Researcher: A phenylalanine juts from a helix of the target, a response regulatory domain-containing protein from Bacteroidales, into the face of our nanobody.

The target sequence is MEAAPNWSGKIILVVEDDKFTSFIIQNFLQKTQATIYSASNGEQAVELALKHQPDVILMDIKMPGISGIEATQRIREYMPNTIIIAQTAFVSETDKANAINAGCNEFITKPLSSEKVLGTIARYL

The starting nanobody, numbered sequentially, is QVQLVESGGGLVQAGGSLRLSCAASGSLSSDNVMGWYRQAPGKQRELVAAIQSSGSTLYADSVKGRFTLSRDNAKNTVYLQMNSLKPEDTAVYYCNVYDGEYYWGQGTQVTVSS

Co-folded model of the target and the binder:
């Protein structure tokens, strides 16, 4: 059993169009002391990323409107080094290639767990 | 592994109130999220409300100000107080818990007559 990591001073942006899933992810992160911002679509993700300069972005790839792939590409135009972790229901070779080519650093498969989310972020913080 | 038992559904006139309960049995981590969804005939299941073990809540816009979700962590039970009910609230209400997996109750019927 491990205590929650201490990410005081770190900023995490959660991008998820489903309100319940976003609520679950924020629940995983609440004990870490990180500052959490939340975006419900790709346009808002780009806006909040540029505004808040997060250390890590959890990016849902499949969203209505602009996709997480397109949002990642736009963010990378201004933020080449930000850690962007994709979250996806599918792990097809095409989805992986598209996410890597857009600039994602890592993937987490759904369904999400505290272990997957915190463990993956911890490799970059 | 987690079993959910709902109660409190029924028939009520518009403007009335109902209180739904859902008790979870089995082991839950401290990171669980409990909540309620509903499904009206011919519609997709939609989120009504959710609550973290910390007590933080999320409500669908259609129920804000009318429904209040609370939980008793010692009993692993959530309560949905539904006030000012409208015919549009008629649905089967499903309790759910997310704790690494989704667990669902069998549902309880709420019918609001005009």
């Amino acid at each position: 059993m491990e205590a929650a990591p201490n990410w005081s001073g770190k900023i995490i942006l959660v991008v998820e169009d489903d309100k319940f899933t976003s609520f679950i992810i924020q629940n995983f992160l609440q004990k870490t002391q990180a500052t959490i911002y939340s975006a419900s679509n790709g346009e808002q993700a780009v806006e909040l990323a540029l505004k808040h300069q997060p250390d890590v972005i959890l990016m849902d790839i499949k969203m209505p409107g602009i996709s997480g792939i397109e949002a990642t590409q736009r963010i990378r135009e201004y933020m080449p080094n930000t850690i962007i972790i994709a979250q996806t229901a599918f792990v097809s070779e095409t989805d992986k290639a598209n996410a890597i080519n857009a600039g994602c650093n890592e993937f987490i498969t759904k369904p999400l767990s505290s272990e997957k989310v915190l463990g993956t972020i911890a490799r970059y913080l | 592994q987690v079993q959910l038992v709902e109660s409190g559904g029924g028939l009520v006139q518009a403007g009335g109130s109902l209180r739904l309960s859902c008790a979870a049995s089995g082991s839950l981590s401290s990171d669980n999220v409990m909540g309620w969804y509903r499904q009206a005939p011919g519609k997709q299941r939609e989120l009504v409300a959710a609550i973290q073990s910390s007590g933080s809540t999320l409500y669908a816009d259609s129920v804000k100000g009318r429904f209040t979700l609370s939980r008793d962590n010692a009993k692993n039970t959530v309560y949905l107080q539904m006030n000012s009910l409208k015919p549009e609230d008629t649905a089967v209400y499903y309790c759910n818990v997310y704790d690494g997996e989704y667990y669902w109750g069998q549902g309880t019927q709420v019918t609001v007559s005009s």

How do they meet?

Modeller: These structures and outcomes are all computed, so real binding may differ. That phenylalanine is target F20, surrounded by binder V33, L47, A50, Y98 and Y102. Nearby, target F23 lies against binder V33, A50, Q52 and L58. Replacements go into the parent sequence, the best design so far.

Researcher: What does S56N do in CDR2?

Modeller: It ranks level with the parent sequence. Serine only grazes target F23, while asparagine hydrogen-bonds to target Q30, with no evident benefit.

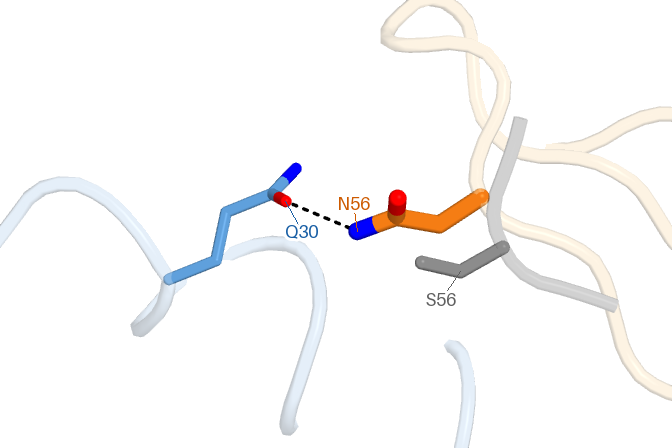
S56N beside target Q30, with the old side chain gray, the new one orange and target residues blue. Only one of the repeated predictions is pictured each time, with dashes for its possible hydrogen bonds; the discussion ignores those that don't recur across predictions.

Researcher: And L58V, also in CDR2?

Modeller: It scores far below the parent sequence. Leucine rests against target K19 and F23, and with valine no reliable complex is predicted. The shorter, branched side chain may fail to cover that surface.

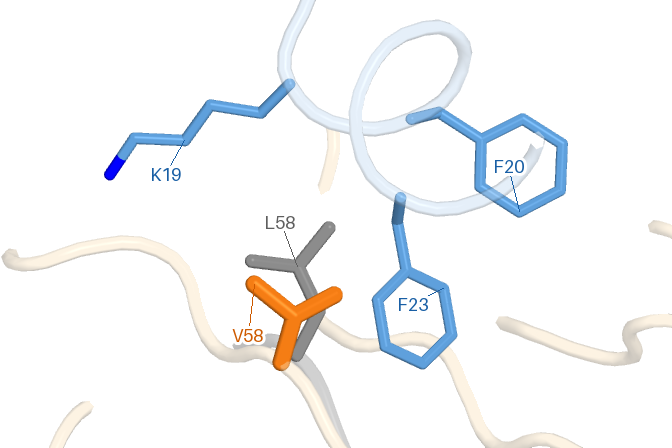
L58V with target K19, F20 and F23.

Researcher: What about S56F with Y102I in CDR3?

Modeller: The pair ranks better and becomes the parent sequence. Binder F56 packs against target F23, which serine hardly reached, while I102 largely gives up tyrosine's contact with target F20. This trial alone cannot divide the credit.

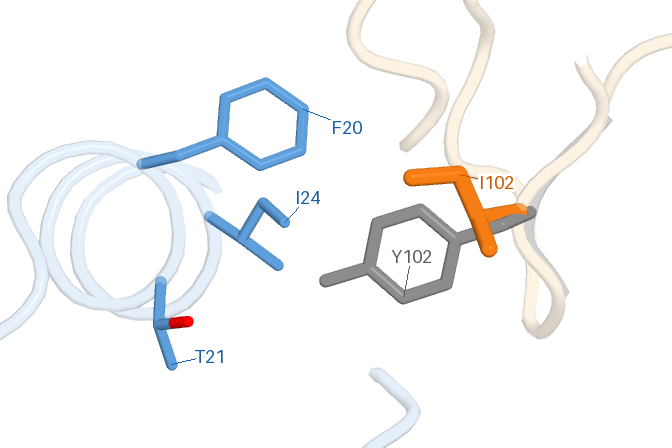
Y102I with target F20, T21 and I24.

Researcher: How does N32A in CDR1 fare with S54D in CDR2?

Modeller: The predicted effect is strongly negative. Alanine loses asparagine's light touch on target N27, and position 54 still only brushes target Q30. Binder Y98 gains packing against target L112, but binder D31 loses a hydrogen bond to target S114, and binder V33 loses contact with N27. CDR1 may have shifted.

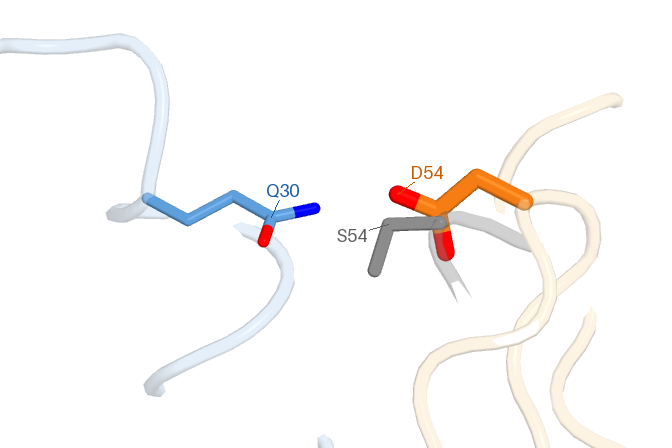
S54D beside target Q30.

Researcher: And S54D alone?

Modeller: It ranks worse, though less severely, suggesting that N32A added harm. Like serine, aspartate scarcely meets target Q30, although binder Q52 gains a hydrogen bond there. An unpaired charge near the interface may be the cost.

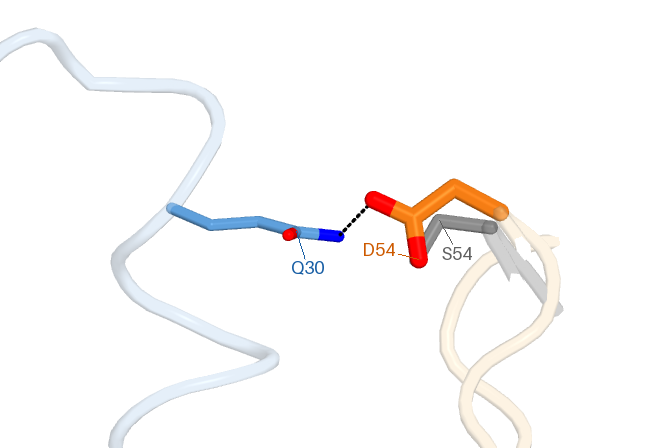
S54D alone, with target Q30.

Researcher: What happens with Q52K in CDR2?

Modeller: It is a much poorer predicted binder. Glutamine hydrogen-bonds to the backbone of target F23 and lies against F23 and N27. With lysine the docking becomes uncertain, perhaps because a long, charged side chain fits badly so close to the helix.

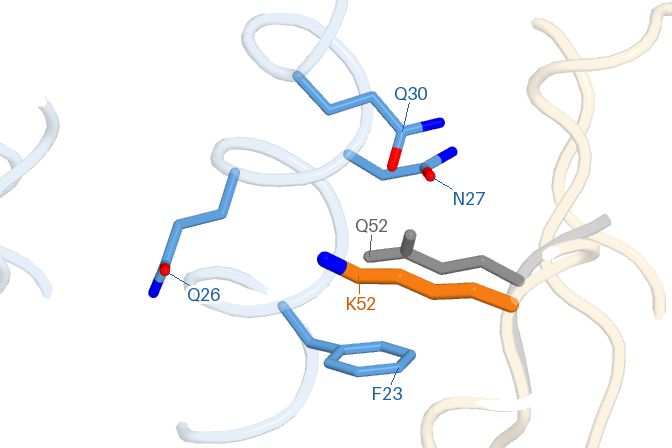
Q52K with target F23, Q26, N27 and Q30.

Researcher: What does F56N do?

Modeller: The predicted effect is neutral. Packing against target F23 gives way to faint contact with F23 and Q30. The ring seems dispensable, which points to Y102I as the source of the earlier gain, though its contacts do not explain why.

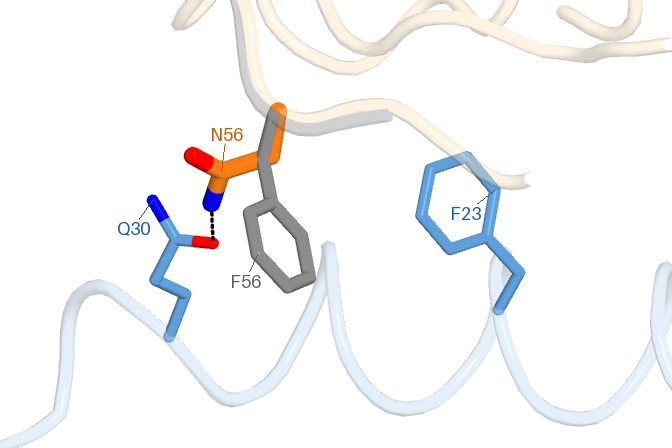
F56N with target F23 and Q30.

Researcher: And S54D together with F56N?

Modeller: That scores below the parent sequence. Binder N56 only skims target F23, where the ring sat, and D54 stays marginal to target Q30. Given the single replacements, aspartate is the likelier cause.

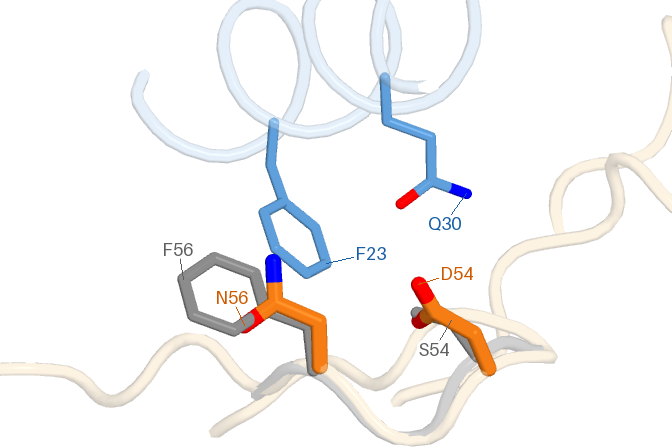
F56N and S54D with target F23 and Q30.

Researcher: How about I51D with Q52F in CDR2?

Modeller: The pair ranks far worse, and no dependable binding position emerges. Phenylalanine cannot make glutamine's hydrogen bond to target F23. Binder I51 hardly touches F23, but this position usually faces the nanobody core, where charge is costly. Either replacement could be responsible.

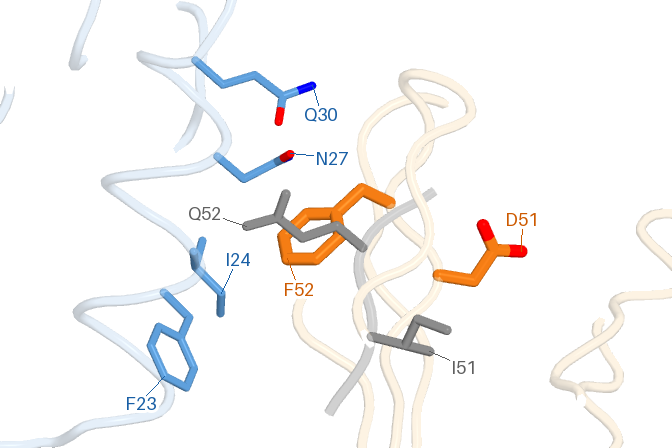
Q52F and I51D with target F23, I24, N27 and Q30.

Researcher: What of Q52Y by itself?

Modeller: Its predicted effect is strongly negative. In place of glutamine's contacts with target F23 and N27, there is no credible docking. Tyrosine can hydrogen-bond, but its ring is probably too bulky here.

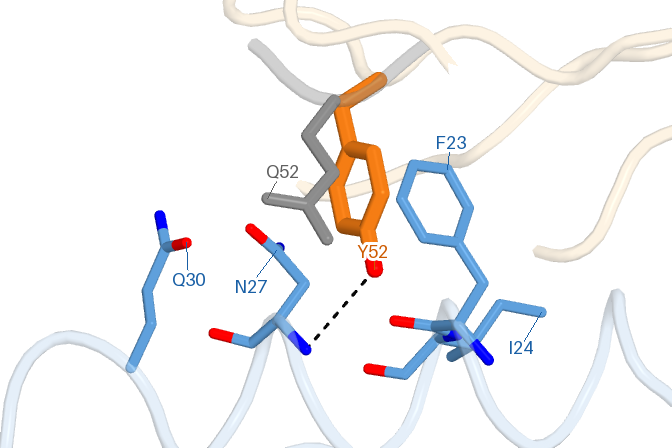
Q52Y with target F23, I24, N27 and Q30.

Researcher: And I51V with L58T?

Modeller: Together they make a poorer predicted binder. Valine, like isoleucine, grazes target F23. Threonine keeps leucine's contact with F23 but loses target K19, which binder L47 now touches, and binder D31 loses its bond to target S114. Shorter reach at 58 is a plausible cause, though not isolated.

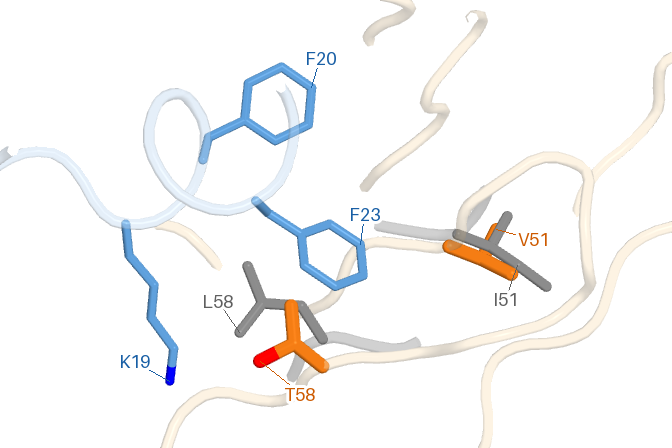
L58T and I51V with target K19, F20 and F23.

Researcher: What about I51F with L58V?

Modeller: The pair scores far below the parent sequence. The model cannot place the nanobody with confidence, so neither position has contacts to compare with the old ones at target K19 and F23. L58V alone did likewise, leaving the effect of I51F unknown.

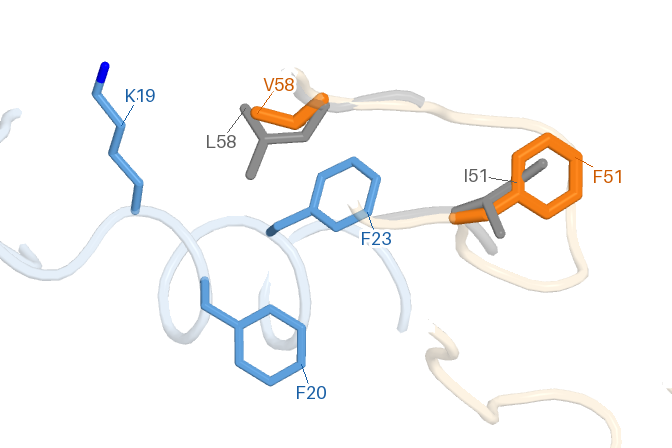
L58V and I51F laid onto the earlier design's pose, with target K19, F20 and F23.

Researcher: How does L58N fare?

Modeller: It ranks much worse, with no trustworthy complex. Asparagine resembles leucine in shape but is polar. Taken with valine and threonine, this suggests that target F23 and the hydrocarbon stem of K19 need both reach and a nonpolar partner.

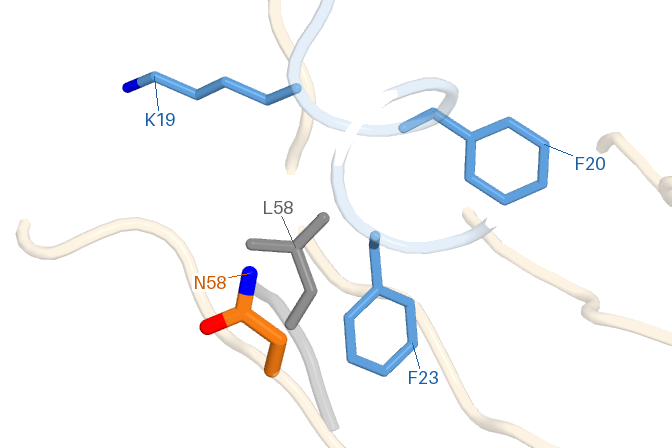
L58N with target K19, F20 and F23.

Researcher: And Q52N?

Modeller: It is a better predicted binder and becomes the parent sequence. Asparagine gives up the backbone bond to target F23, keeps the packing against F23 and N27, and hydrogen-bonds to target N27 and Q30. Binder F56 moves its contact from F23 to Q30. The shorter amide seems to suit these polar neighbours.

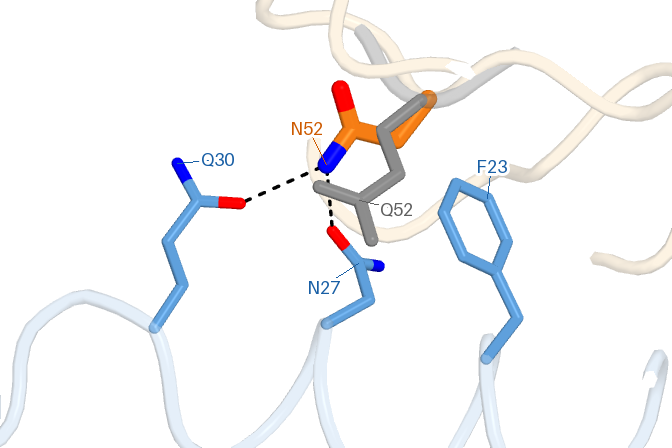
Q52N with target F23, N27 and Q30.

Researcher: What does S54D do in this background?

Modeller: It scores about level with the parent sequence. Serine now hydrogen-bonds to target Q30, and aspartate keeps that bond while adding a salt bridge to target K31. Having a partner may offset the earlier cost of the charge.

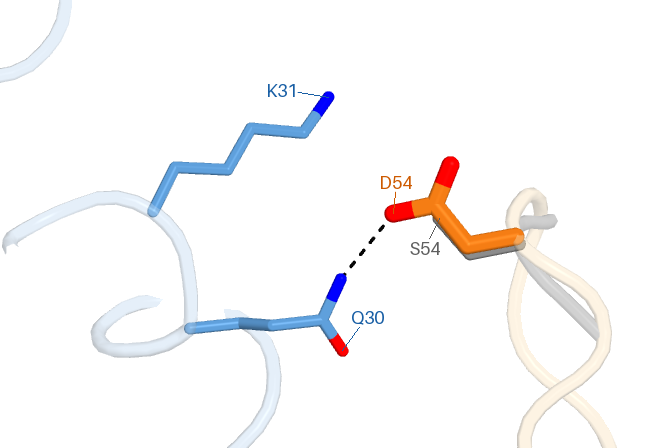
S54D with target Q30 and K31.

Researcher: What about D31G with N32R in CDR1?

Modeller: The predicted effect is heavily negative. Glycine retains the backbone hydrogen bond to target N27 but loses aspartate's packing against target F28. Arginine finds no stable contact, where asparagine brushed N27. Lost packing or an altered loop could explain it, and the two replacements cannot be separated.

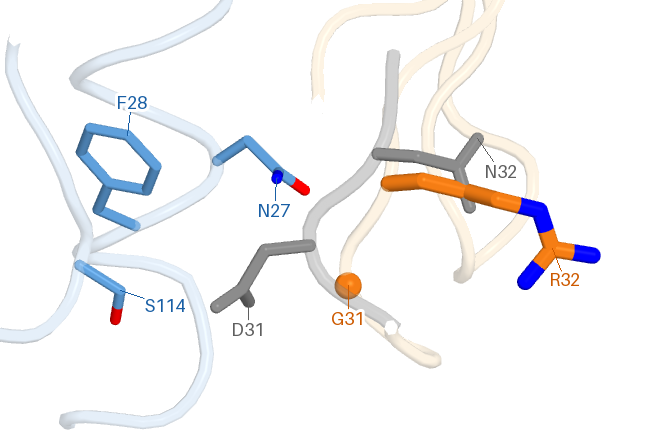
D31G and N32R with target N27, F28 and S114.

Researcher: And I51P with T57Q in CDR2?

Modeller: They rank far worse, leaving the docking unresolved. Both original residues only skim target F23, so direct contacts explain little. Proline may distort the strand leading to binder N52, though T57Q could contribute.

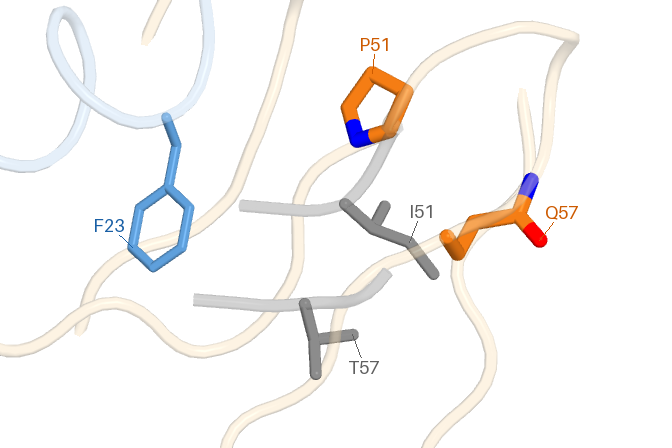
I51P and T57Q beside target F23.

Researcher: What does F56N do alongside binder N52?

Modeller: Its ranking is essentially unchanged, so the parent sequence stays. Packing against target Q30 becomes a hydrogen bond to it, apparently an even trade.

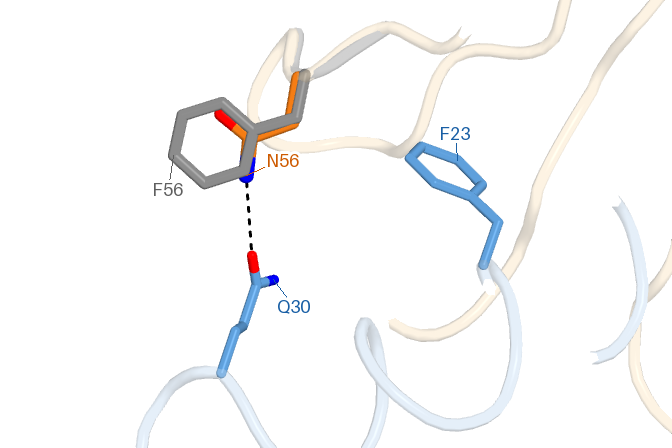
F56N with target F23 and Q30.

Researcher: Which design comes out best?

Modeller: The one carrying Q52N, S56F and Y102I. It scores far above the start, with a moderately confident predicted interface.

Its sequence is QVQLVESGGGLVQAGGSLRLSCAASGSLSSDNVMGWYRQAPGKQRELVAAINSSGFTLYADSVKGRFTLSRDNAKNTVYLQMNSLKPEDTAVYYCNVYDGEIYWGQGTQVTVSS

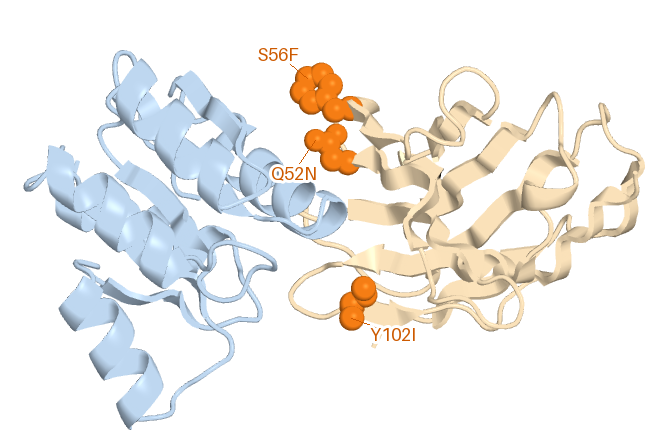
The whole final complex, with the target pale blue, the binder pale orange and side chains that differ from the start as orange spheres.

Researcher: So what does this target want from a binder?

Modeller: The predictions favor a nonpolar cradle for target F20, F23 and I24, bordered by polar partners. Binder V33, Y37, L47, A50 and Y98 enclose F20, Y98 also bonds to the backbone of target L112, and binder D61 pairs with target K19, although none of these positions is varied.

Among the varied binder positions, 58 favors leucine against target K19 and F23, and 52 favors a compact amide bonding to target N27 and Q30. Isoleucine appears preferable to tyrosine at 102. Position 56 accepts a ring or a small polar side chain, while 54 tolerates aspartate when it can reach target K31.

The predictions argue against shorter or polar residues at 58, and against lysine or aromatic rings at 52. They also favor leaving binder D31, N32 and I51 alone, though that evidence comes only from paired replacements.